# Mutating a minibinder against glutaredoxin-dependent peroxiredoxin

Target, glutaredoxin-dependent peroxiredoxin: MPIKVGDALPDVKVFEGTPGGEVKLRDLFAGKKGVIVAVPGAFTPGCSKTHLPGYVQNFDKFKAAGADIVACLATNDPFVMSAWGEAQGATGKVRMLSDMNAEATKAFDLGMDAMGLTRAQRYSMVIQDNVVKALNLQANPGEMTCSLADPTLEQVAKL

Starting minibinder: QKRFSSADKLTAKWFKQQAKSILLLMKFDVFPSPEEKKKFLRLIIEKYEKWAEEENLSEEQRRLIREVIEAFRREIRRLEQ

The predicted pose of the binder on its target:
Amino acid sequence: MPIKVGDALPDVKVFEGTPGGEVKLRDLFAGKKGVIVAVPGAFTPGCSKTHLPGYVQNFDKFKAAGADIVACLATNDPFVMSAWGEAQGATGKVRMLSDMNAEATKAFDLGMDAMGLTRAQRYSMVIQDNVVKALNLQANPGEMTCSLADPTLEQVAKL
Amino acid sequence: QKRFSSADKLTAKWFKQQAKSILLLMKFDVFPSPEEKKKFLRLIIEKYEKWAEEENLSEEQRRLIREVIEAFRREIRRLEQ
Repeated sequence: MPIKVGDALPDVKVFEGTPGGEVKLRDLFAGKKGVIVAVPGAFTPGCSKTHLPGYVQNFDKFKAAGADIVACLATNDPFVMSAWGEAQGATGKVRMLSDMNAEATKAFDLGMDAMGLTRAQRYSMVIQDNVVKALNLQANPGEMTCSLADPTLEQVAKL
Repeated sequence: QKRFSSADKLTAKWFKQQAKSILLLMKFDVFPSPEEKKKFLRLIIEKYEKWAEEENLSEEQRRLIREVIEAFRREIRRLEQ
């Protein structure tokens, strides 16, 4: 059953920077307000042209609205996620999290199979103190509407 | 228990499929120019070269990483034409 508003984040690990850079999602969001934006893969046209850039460009607005963490999640390896973040200007702004084992994606039940790998669906998720406050799941992972930065920012601001 | 260390993720199937995915995306207009595609591939190659030097990898895993690096270098050469 997919994760829903009101649920606690599951006790799962993702990676940042290197395969040894483990980050527990519950530790990351404990006592904090933040956003996860998830994409089917680093480097899809939508992810690189619109989805991630919107969060990078609006990072200061997210911080002003009280977001402690803005994170991007995909099932690519952490080296690919790091390189993609560097190319997109995310360094020091959007945390680039690798779900390379699909642990978070499977626990959220927000995955799909694409190109022979488990991939995240496209969504944004607003989290406060490890509780899901909003989930904006795209009905089609190739489309970018409800999970874009502006609608998600409005939800963060109302908390 | 670390089940998903750097060594555990270097199965030939998983890594080859990820590399194919990256190379397929180079065929699409993901970046505004060939120069940006090449910049991205060089960043990945740099990180993978450091990974290939880690002590906890087998020689087969190192060979696999270097094989993927060379595939990315070939794509850079293609983009320079």

All structures and binding effects described here were computed, and however reasonable they look, none was measured.

## 1. Q18→N + S21→A

Both mutations fell in the binder's second helix. Q18 only grazed target N76, D77 and L117, while S21 made a hydrogen bond to target R119.

The variant was predicted to improve binding by a large margin and became the parent sequence. N18 hydrogen-bonded to target D77, and A21 lay against target L117. The shorter amide probably reached the carboxylate with better geometry, while alanine, which favors helices, offered a small nonpolar surface to the leucine. Either mutation, or both, could have accounted for the gain.

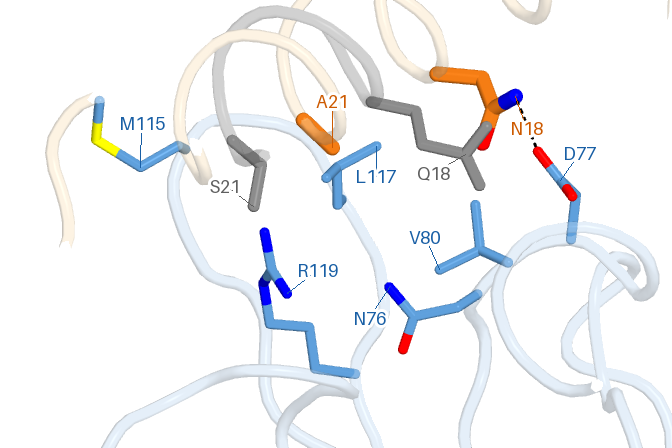
Q18→N + S21→A near target N76, D77, L117 and R119, with old side chains in gray, new ones in orange and target residues in blue. Dashes in these pictures mark polar contacts in a single prediction; a bond that most other predictions lack is treated as absent in the text.

## 2. K9→V

K9, in the binder's first helix, rested against target N101.

With valine there, the design was expected to be a weaker binder, and the parent sequence was retained. V9 still touched N101, but the binder settled in a different position, and its F4 met target K106. The contacts gave no clear explanation, although a β-branched residue may have suited the helix less well than lysine.

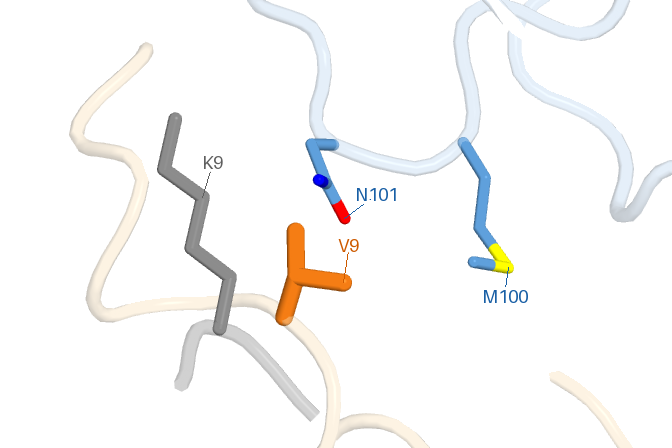
K9→V beside target M100 and N101, with the old binder superimposed on the new pose.

## 3. N18→E + L43→Y

In the parent sequence, N18 hydrogen-bonded to target D77, and L43, in the third helix, just brushed target A83.

Predicted binding was essentially unchanged, and neither mutation was kept. E18 lay against D77 and hydrogen-bonded to its backbone, but this brought like charges together. Y43 contacted target F79 and A83 and made a hydrogen bond to the F79 backbone. The tyrosine's added contacts may have offset the repulsion, or both mutations may simply have mattered little.

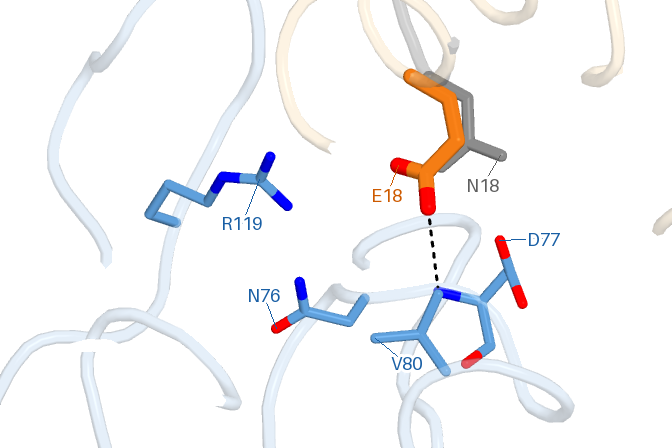
N18→E, one of this variant's mutations, with target N76, D77, V80 and R119.

## 4. L25→D

L25, in the binder's second helix, sat against the ring of target F43.

The aspartate variant came out far behind in the prediction and was discarded. D25 formed a salt bridge with target R119 in place of the ring contact. Binder Y48 drew closer to target D77, but binder K9 left target N101 and binder I44 left target F79. A carboxylate is costly to strip of water, and the salt bridge apparently could not repay both that cost and the loss of the leucine.

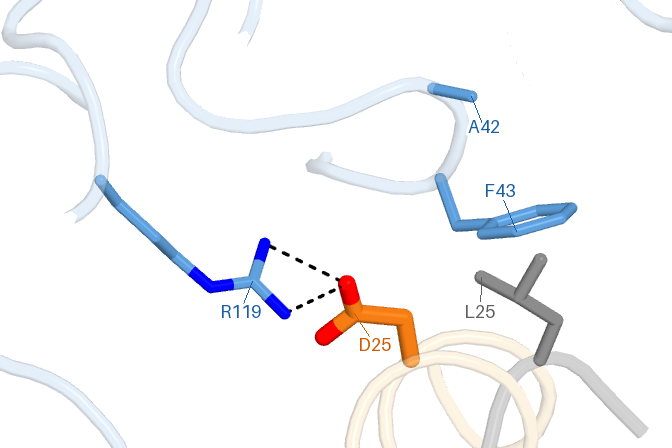
L25→D with target A42, F43 and R119.

## 5. V30→E + F31→E

These neighbors lay in the loop between the binder's second and third helices. V30 touched target F43, T44 and P45, and F31 also leaned on F43.

The pair was predicted to impair binding and was not carried forward. E30 kept contact with P45 and formed a salt bridge with target K49, while E31 only skimmed P45. The binder shifted, bringing its L24 onto target L117 and its L25 onto target N76, but separating its I44 from target F79. Neither glutamate covered F43, and losing that nonpolar contact probably outweighed the new ion pair.

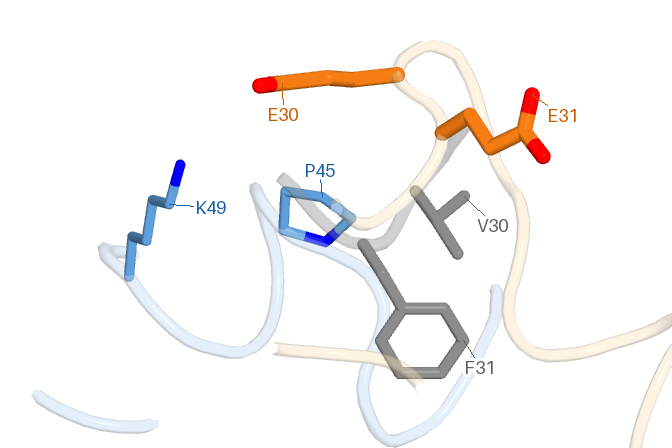
V30→E + F31→E near target P45 and K49, with the old binder overlaid on the new pose.

## 6. N18→S + F28→L

Binder N18 supplied a hydrogen bond to target D77, and F28, in the loop after the second helix, lay over target T44 and P45.

This variant was expected to bind more weakly, so the parent sequence stood. S18 still hydrogen-bonded to D77, but L28 found no lasting partner on the target. The binder moved, its L10 and W14 reaching target P19 and its Y48 losing a hydrogen bond to D77. Aromatic rings stack well on proline, which made the missing phenylalanine a plausible cause, though the serine could also have contributed.

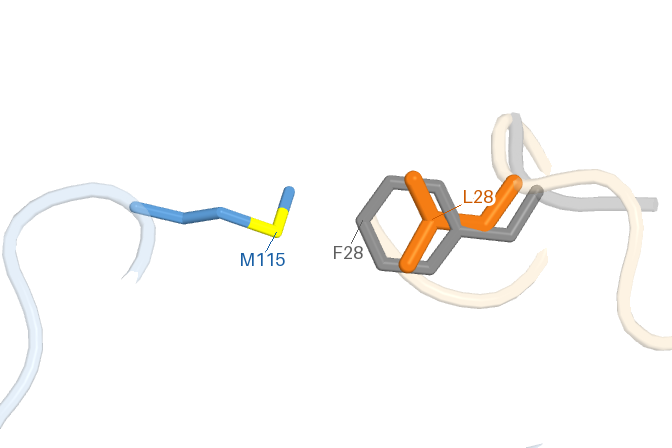
F28→L near target M115, with the old binder superimposed on the new pose.

## 7. N18→Y + F28→D

Here a bulky ring replaced the binder amide that bonded to target D77, and a carboxylate replaced the ring that covered target T44 and P45.

Binding was predicted to be severely impaired, and the variant was dropped. The binder could not be placed reliably, so no new contacts could be assigned. Tyrosine may have crowded the space beside D77, and aspartate would have been a poor partner for proline, but the two effects could not be separated.

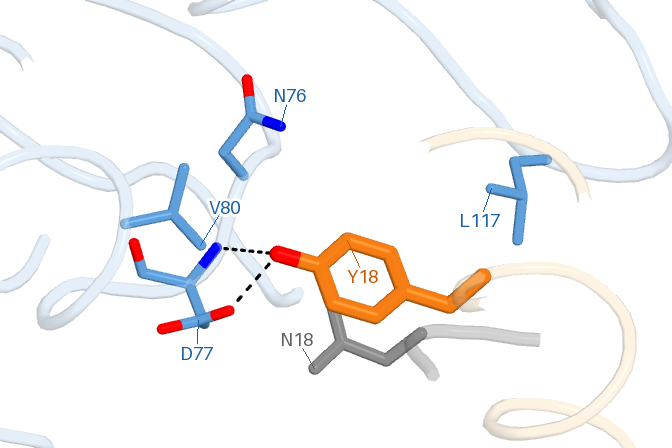
N18→Y with target N76, D77, V80 and L117.

## 8. E36→F

E36, early in the binder's third helix, had no persistent contact with the target.

The variant came out behind in the prediction and was set aside. F36 did not engage the target either, so the contacts did not explain the result. One possibility was that the binder itself suffered, since glutamate is well suited to the first turn of a helix and an exposed phenylalanine is unfavorable in water.

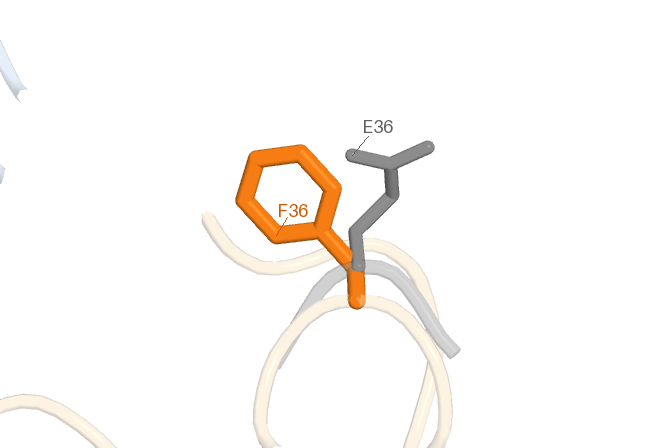
E36→F, with no target residue near enough to be shown.

## 9. F28→W + L43→P

The binder's loop residue F28 covered target T44 and P45, whereas L43, within the third helix, made only glancing contact with target A83.

The result was expected to be a much weaker binder and was not kept. W28 made no stable contact, and P43 still only grazed A83. The binder was repositioned, with its W14 against target N101, A102 and L117, and its V30 and F31 off target F43. Proline lacks the backbone NH that a helix needs and probably distorted this one, although the larger ring at 28 may also have fitted poorly.

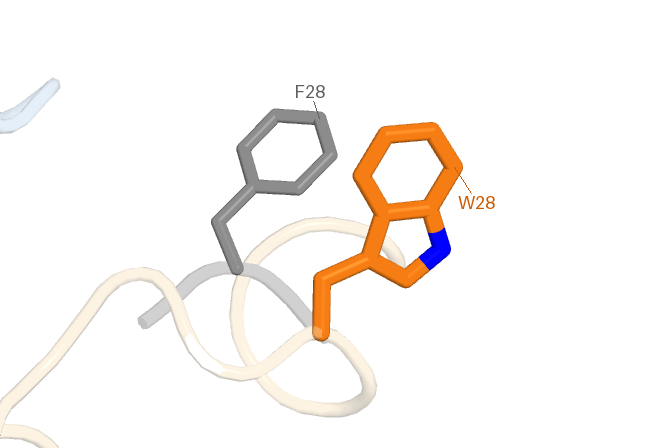
F28→W, with the old binder overlaid on the new pose and no target residue within drawing range.

## 10. L25→F

This mutation enlarged the binder leucine that contacted target F43 while keeping the position hydrophobic.

It was predicted to impair binding greatly, and leucine stayed. F25 touched both F43 and target T44, so the contacts alone did not account for the loss. Taken with the aspartate result, this suggested that the site needed leucine's size and shape as well as its nonpolar character.

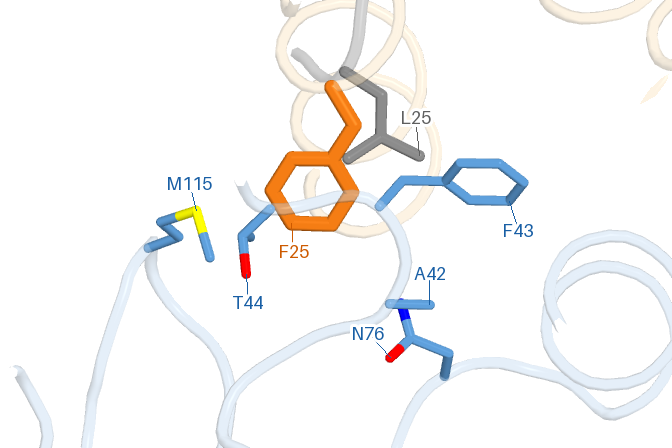
L25→F among target A42, F43, T44, N76 and M115.

## 11. K47→M

K47, in the binder's third helix, lay along the ring of target F79.

The variant came out about level with the parent sequence in the prediction and was not adopted. M47 made the same contact with F79. What mattered here was probably the long aliphatic stretch that lysine and methionine share, with the charge contributing little.

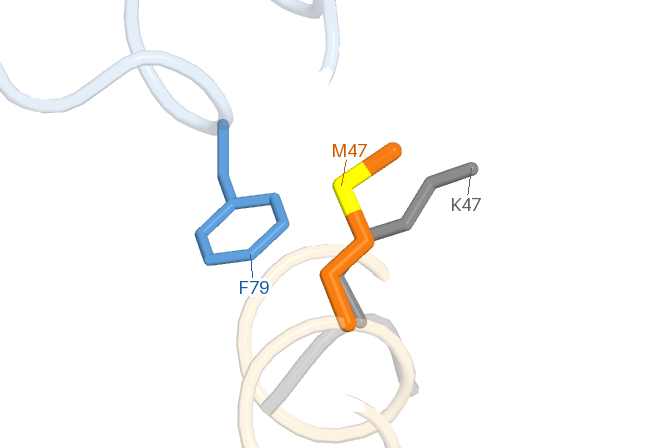
K47→M against target F79.

## 12. K9→Y + W51→M

K9, in the binder's first helix, touched target N101, and W51, in the third, spanned target P19 and F79.

The design was expected to be a far weaker binder, leaving the parent sequence in place. No trustworthy arrangement of the complex emerged. Methionine could hardly have reproduced the broad, flat surface that tryptophan presented to the proline and phenylalanine. However, the earlier mutation at position 9 had also been unfavorable in the prediction, so the loss could not be assigned to position 51 alone.

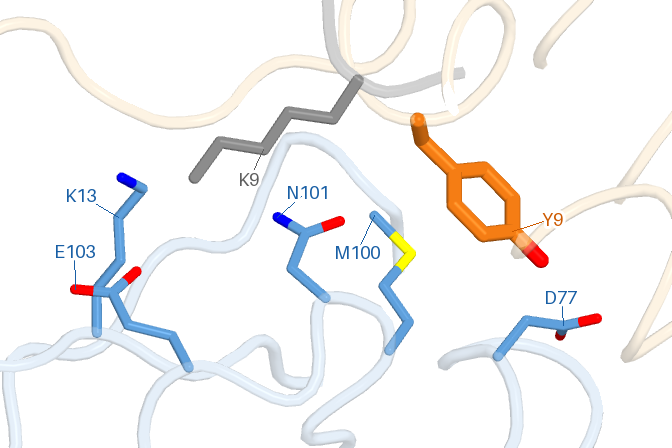
K9→Y near target K13, M100, N101 and E103, with the variant superimposed on the earlier design's pose.

## 13. F15→Y

The binder's F15, in its second helix, made no regular contact with the target, and the mutation added only a hydroxyl to the ring.

The variant came out ahead in the prediction and became the new parent sequence. Y15 also stayed clear of the target, and binder K9 lost its contact with target N101. Nothing in these contacts explained the improvement. The hydroxyl may have suited a partly exposed ring or subtly altered how the binder's helices sat together.

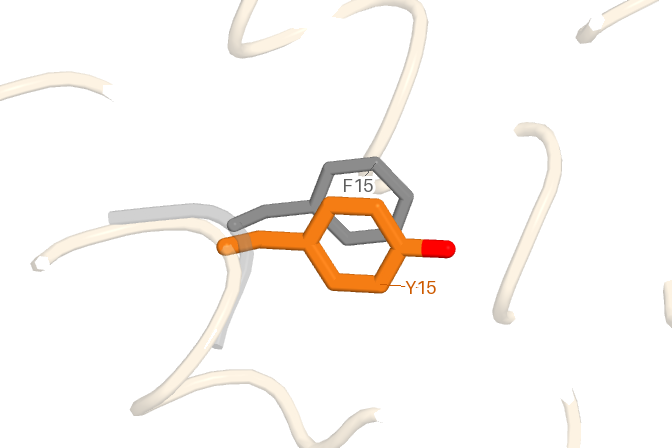
F15→Y, with no target residue close enough to appear.

## 14. K9→V + L25→D

In the parent sequence, which now carried Y15, K9 sat near the like charge of target K13, and L25 still lay against target F43.

Together the mutations were predicted to impair binding heavily, and both were rejected. V9 only brushed target N101, while D25 touched F43 and formed a salt bridge with target R119. Binder K47 gained a hydrogen bond to target S82, but binder F28, D29 and I44 lost their contacts with target T44, K49 and F79, respectively. Any relief of repulsion at position 9 was apparently too small to make up for the disruption.

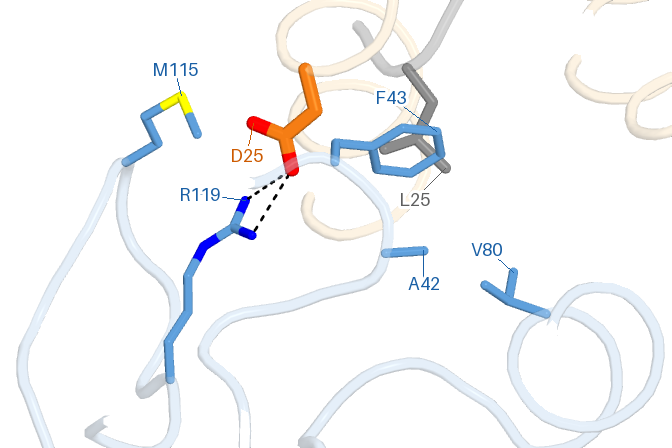
L25→D with target A42, F43, V80, M115 and R119.

## 15. L25→D

Aspartate alone now replaced the binder leucine facing target F43, in the parent sequence containing Y15.

This design was expected to be a much weaker binder and was discarded. D25 contacted target T44 and again paired with target R119. Binder F40 and L43 settled onto target A83, but binder L10 and W14 came away from target M100, and F28 from T44. The predicted penalty therefore did not require K9→V, and the mismatch at position 25 seemed to disturb distant parts of the interface.

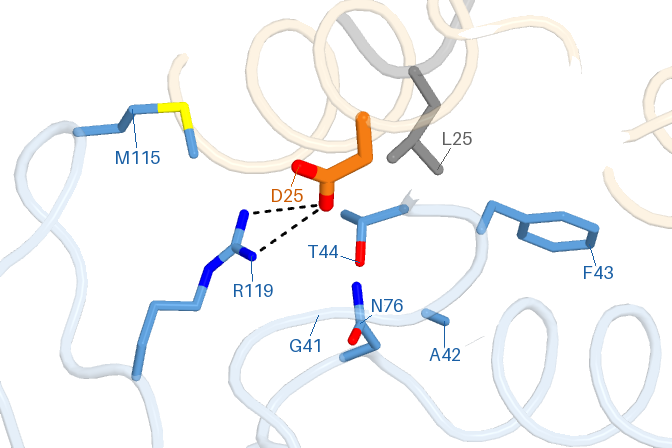
L25→D surrounded by target A42, F43, T44, N76, M115 and R119.

## 16. L25→D + M26→I

Of these adjacent residues in the binder's second helix, L25 contacted target F43, while M26 had no consistent partner on the target.

The variant finished far behind in the prediction, and the parent sequence was unchanged. D25 merely grazed target A42, N76 and R119, and I26 stayed out of the interface. The binder shifted, its K47 bonding to target S82 while its L10, L24 and F28 left target M100, M115 and T44, respectively. The aspartate was probably sufficient to explain the loss, so little could be learned about isoleucine at 26.

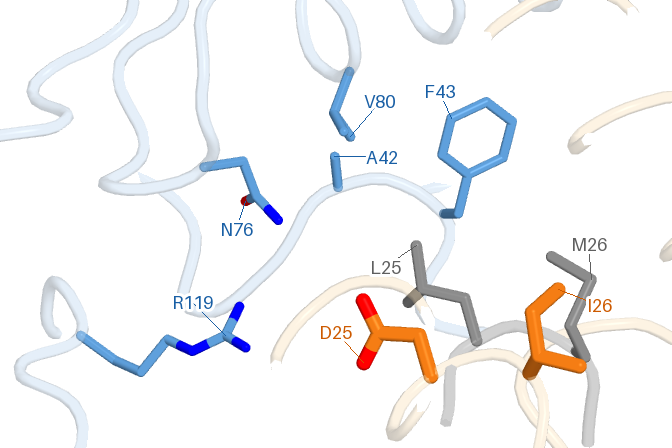
L25→D + M26→I near target A42, F43, N76, V80 and R119.

## 17. F31→E

The binder's loop residue F31 leaned on target F43, and this time it was mutated with V30 left intact.

A large impairment of binding was predicted, and the phenylalanine was kept. E31 held no contact with the target. The binder slid so that its M26 met F43 and its L25 moved from F43 to target T44 and M115, while its L10 and W14 lost target M100. This suggested that F31 helped hold the binder in register around F43, a role that a charged side chain could not fill.

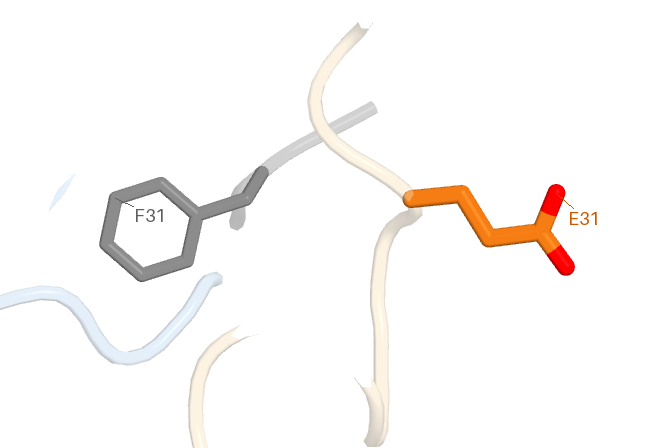
F31→E, with the old binder overlaid on the new pose and no target residue near enough to draw.

## 18. K39→L

K39 sat in the binder's third helix without any sustained contact with the target.

The leucine variant was expected to bind far more weakly and was not taken forward. L39 made no such contact either, leaving the size of the effect unexplained by the interface. Lysine may have stabilized the binder through nearby glutamates, or leucine may have encouraged a different arrangement of the helices.

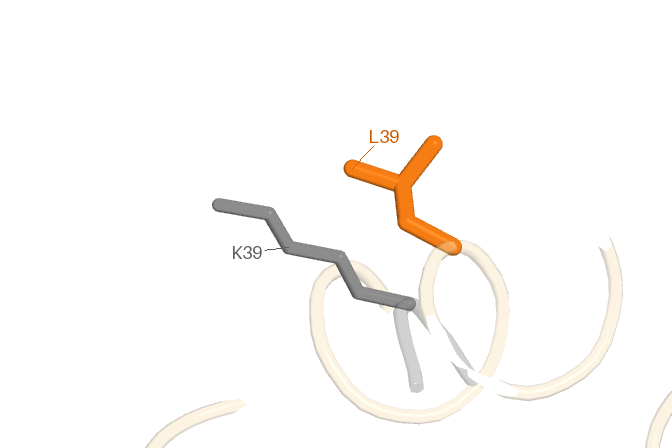
K39→L, with no target residue in drawing range.

## 19. F40→V

F40, in the binder's third helix, lay against target F43.

Valine was predicted to impair binding substantially, and the parent sequence was retained. V40 still reached F43, but binder V30 moved from that ring to target S48 and K49, and binder I44 lost target F79 and V80. The smaller side chain probably left a gap, and the surrounding residues rearranged at the expense of both hydrophobic patches.

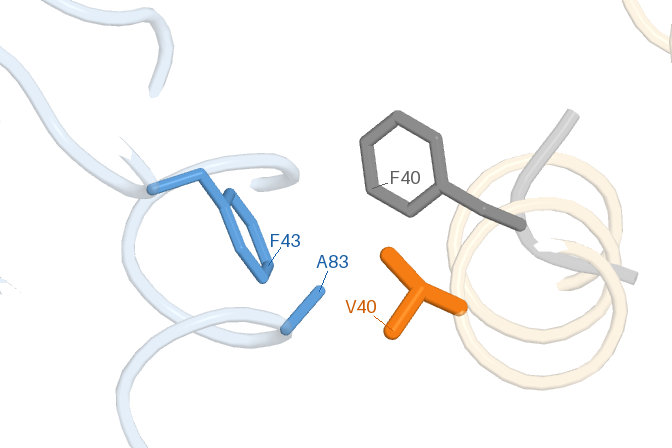
F40→V with target F43 and A83.

## The final design and what the target wants

The best design carried Q18→N + S21→A + F15→Y. It was expected to be a much stronger binder than the starting sequence, and its interface was modelled with confidence.

Final sequence: QKRFSSADKLTAKWYKQNAKAILLLMKFDVFPSPEEKKKFLRLIIEKYEKWAEEENLSEEQRRLIREVIEAFRREIRRLEQ

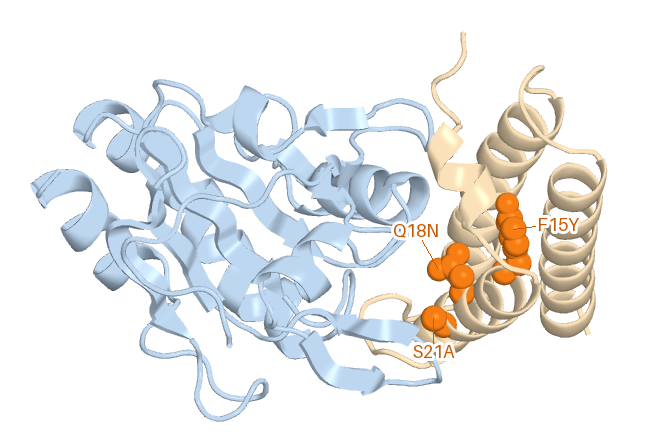
The complete final complex, with the target in pale blue, the binder in pale orange and the side chains that differ from the start as orange spheres.

Above all, the predictions favored a well-fitted hydrophobic cluster around target F43, made of binder L25, V30, F31 and F40. Position 25 did best with leucine, and positions 31 and 40 with phenylalanine. Next to them, binder F28 covered target T44 and P45, and every variant that replaced it fell behind, though always with a second mutation present.

A second patch, on target F79, V80 and P19, was covered by binder I22, I44, K47, Y48 and W51. The predictions were compatible with either lysine or methionine at 47 and, less certainly, favored a broad aromatic ring at 51. Target D77 took hydrogen bonds from binder N18 and Y48, and the preferred combination on the second helix was a short, neutral amide at 18 with a small nonpolar residue at 21. Away from the interface, tyrosine was favored at binder position 15.

The predictions argued against trading hydrophobic contacts for salt bridges to target R119 or K49, enlarging L25 or shrinking F40, and probably against proline within the third helix. They also disfavored hydrophobic replacements for binder K9, E36 and K39, even though the last two did not touch the target.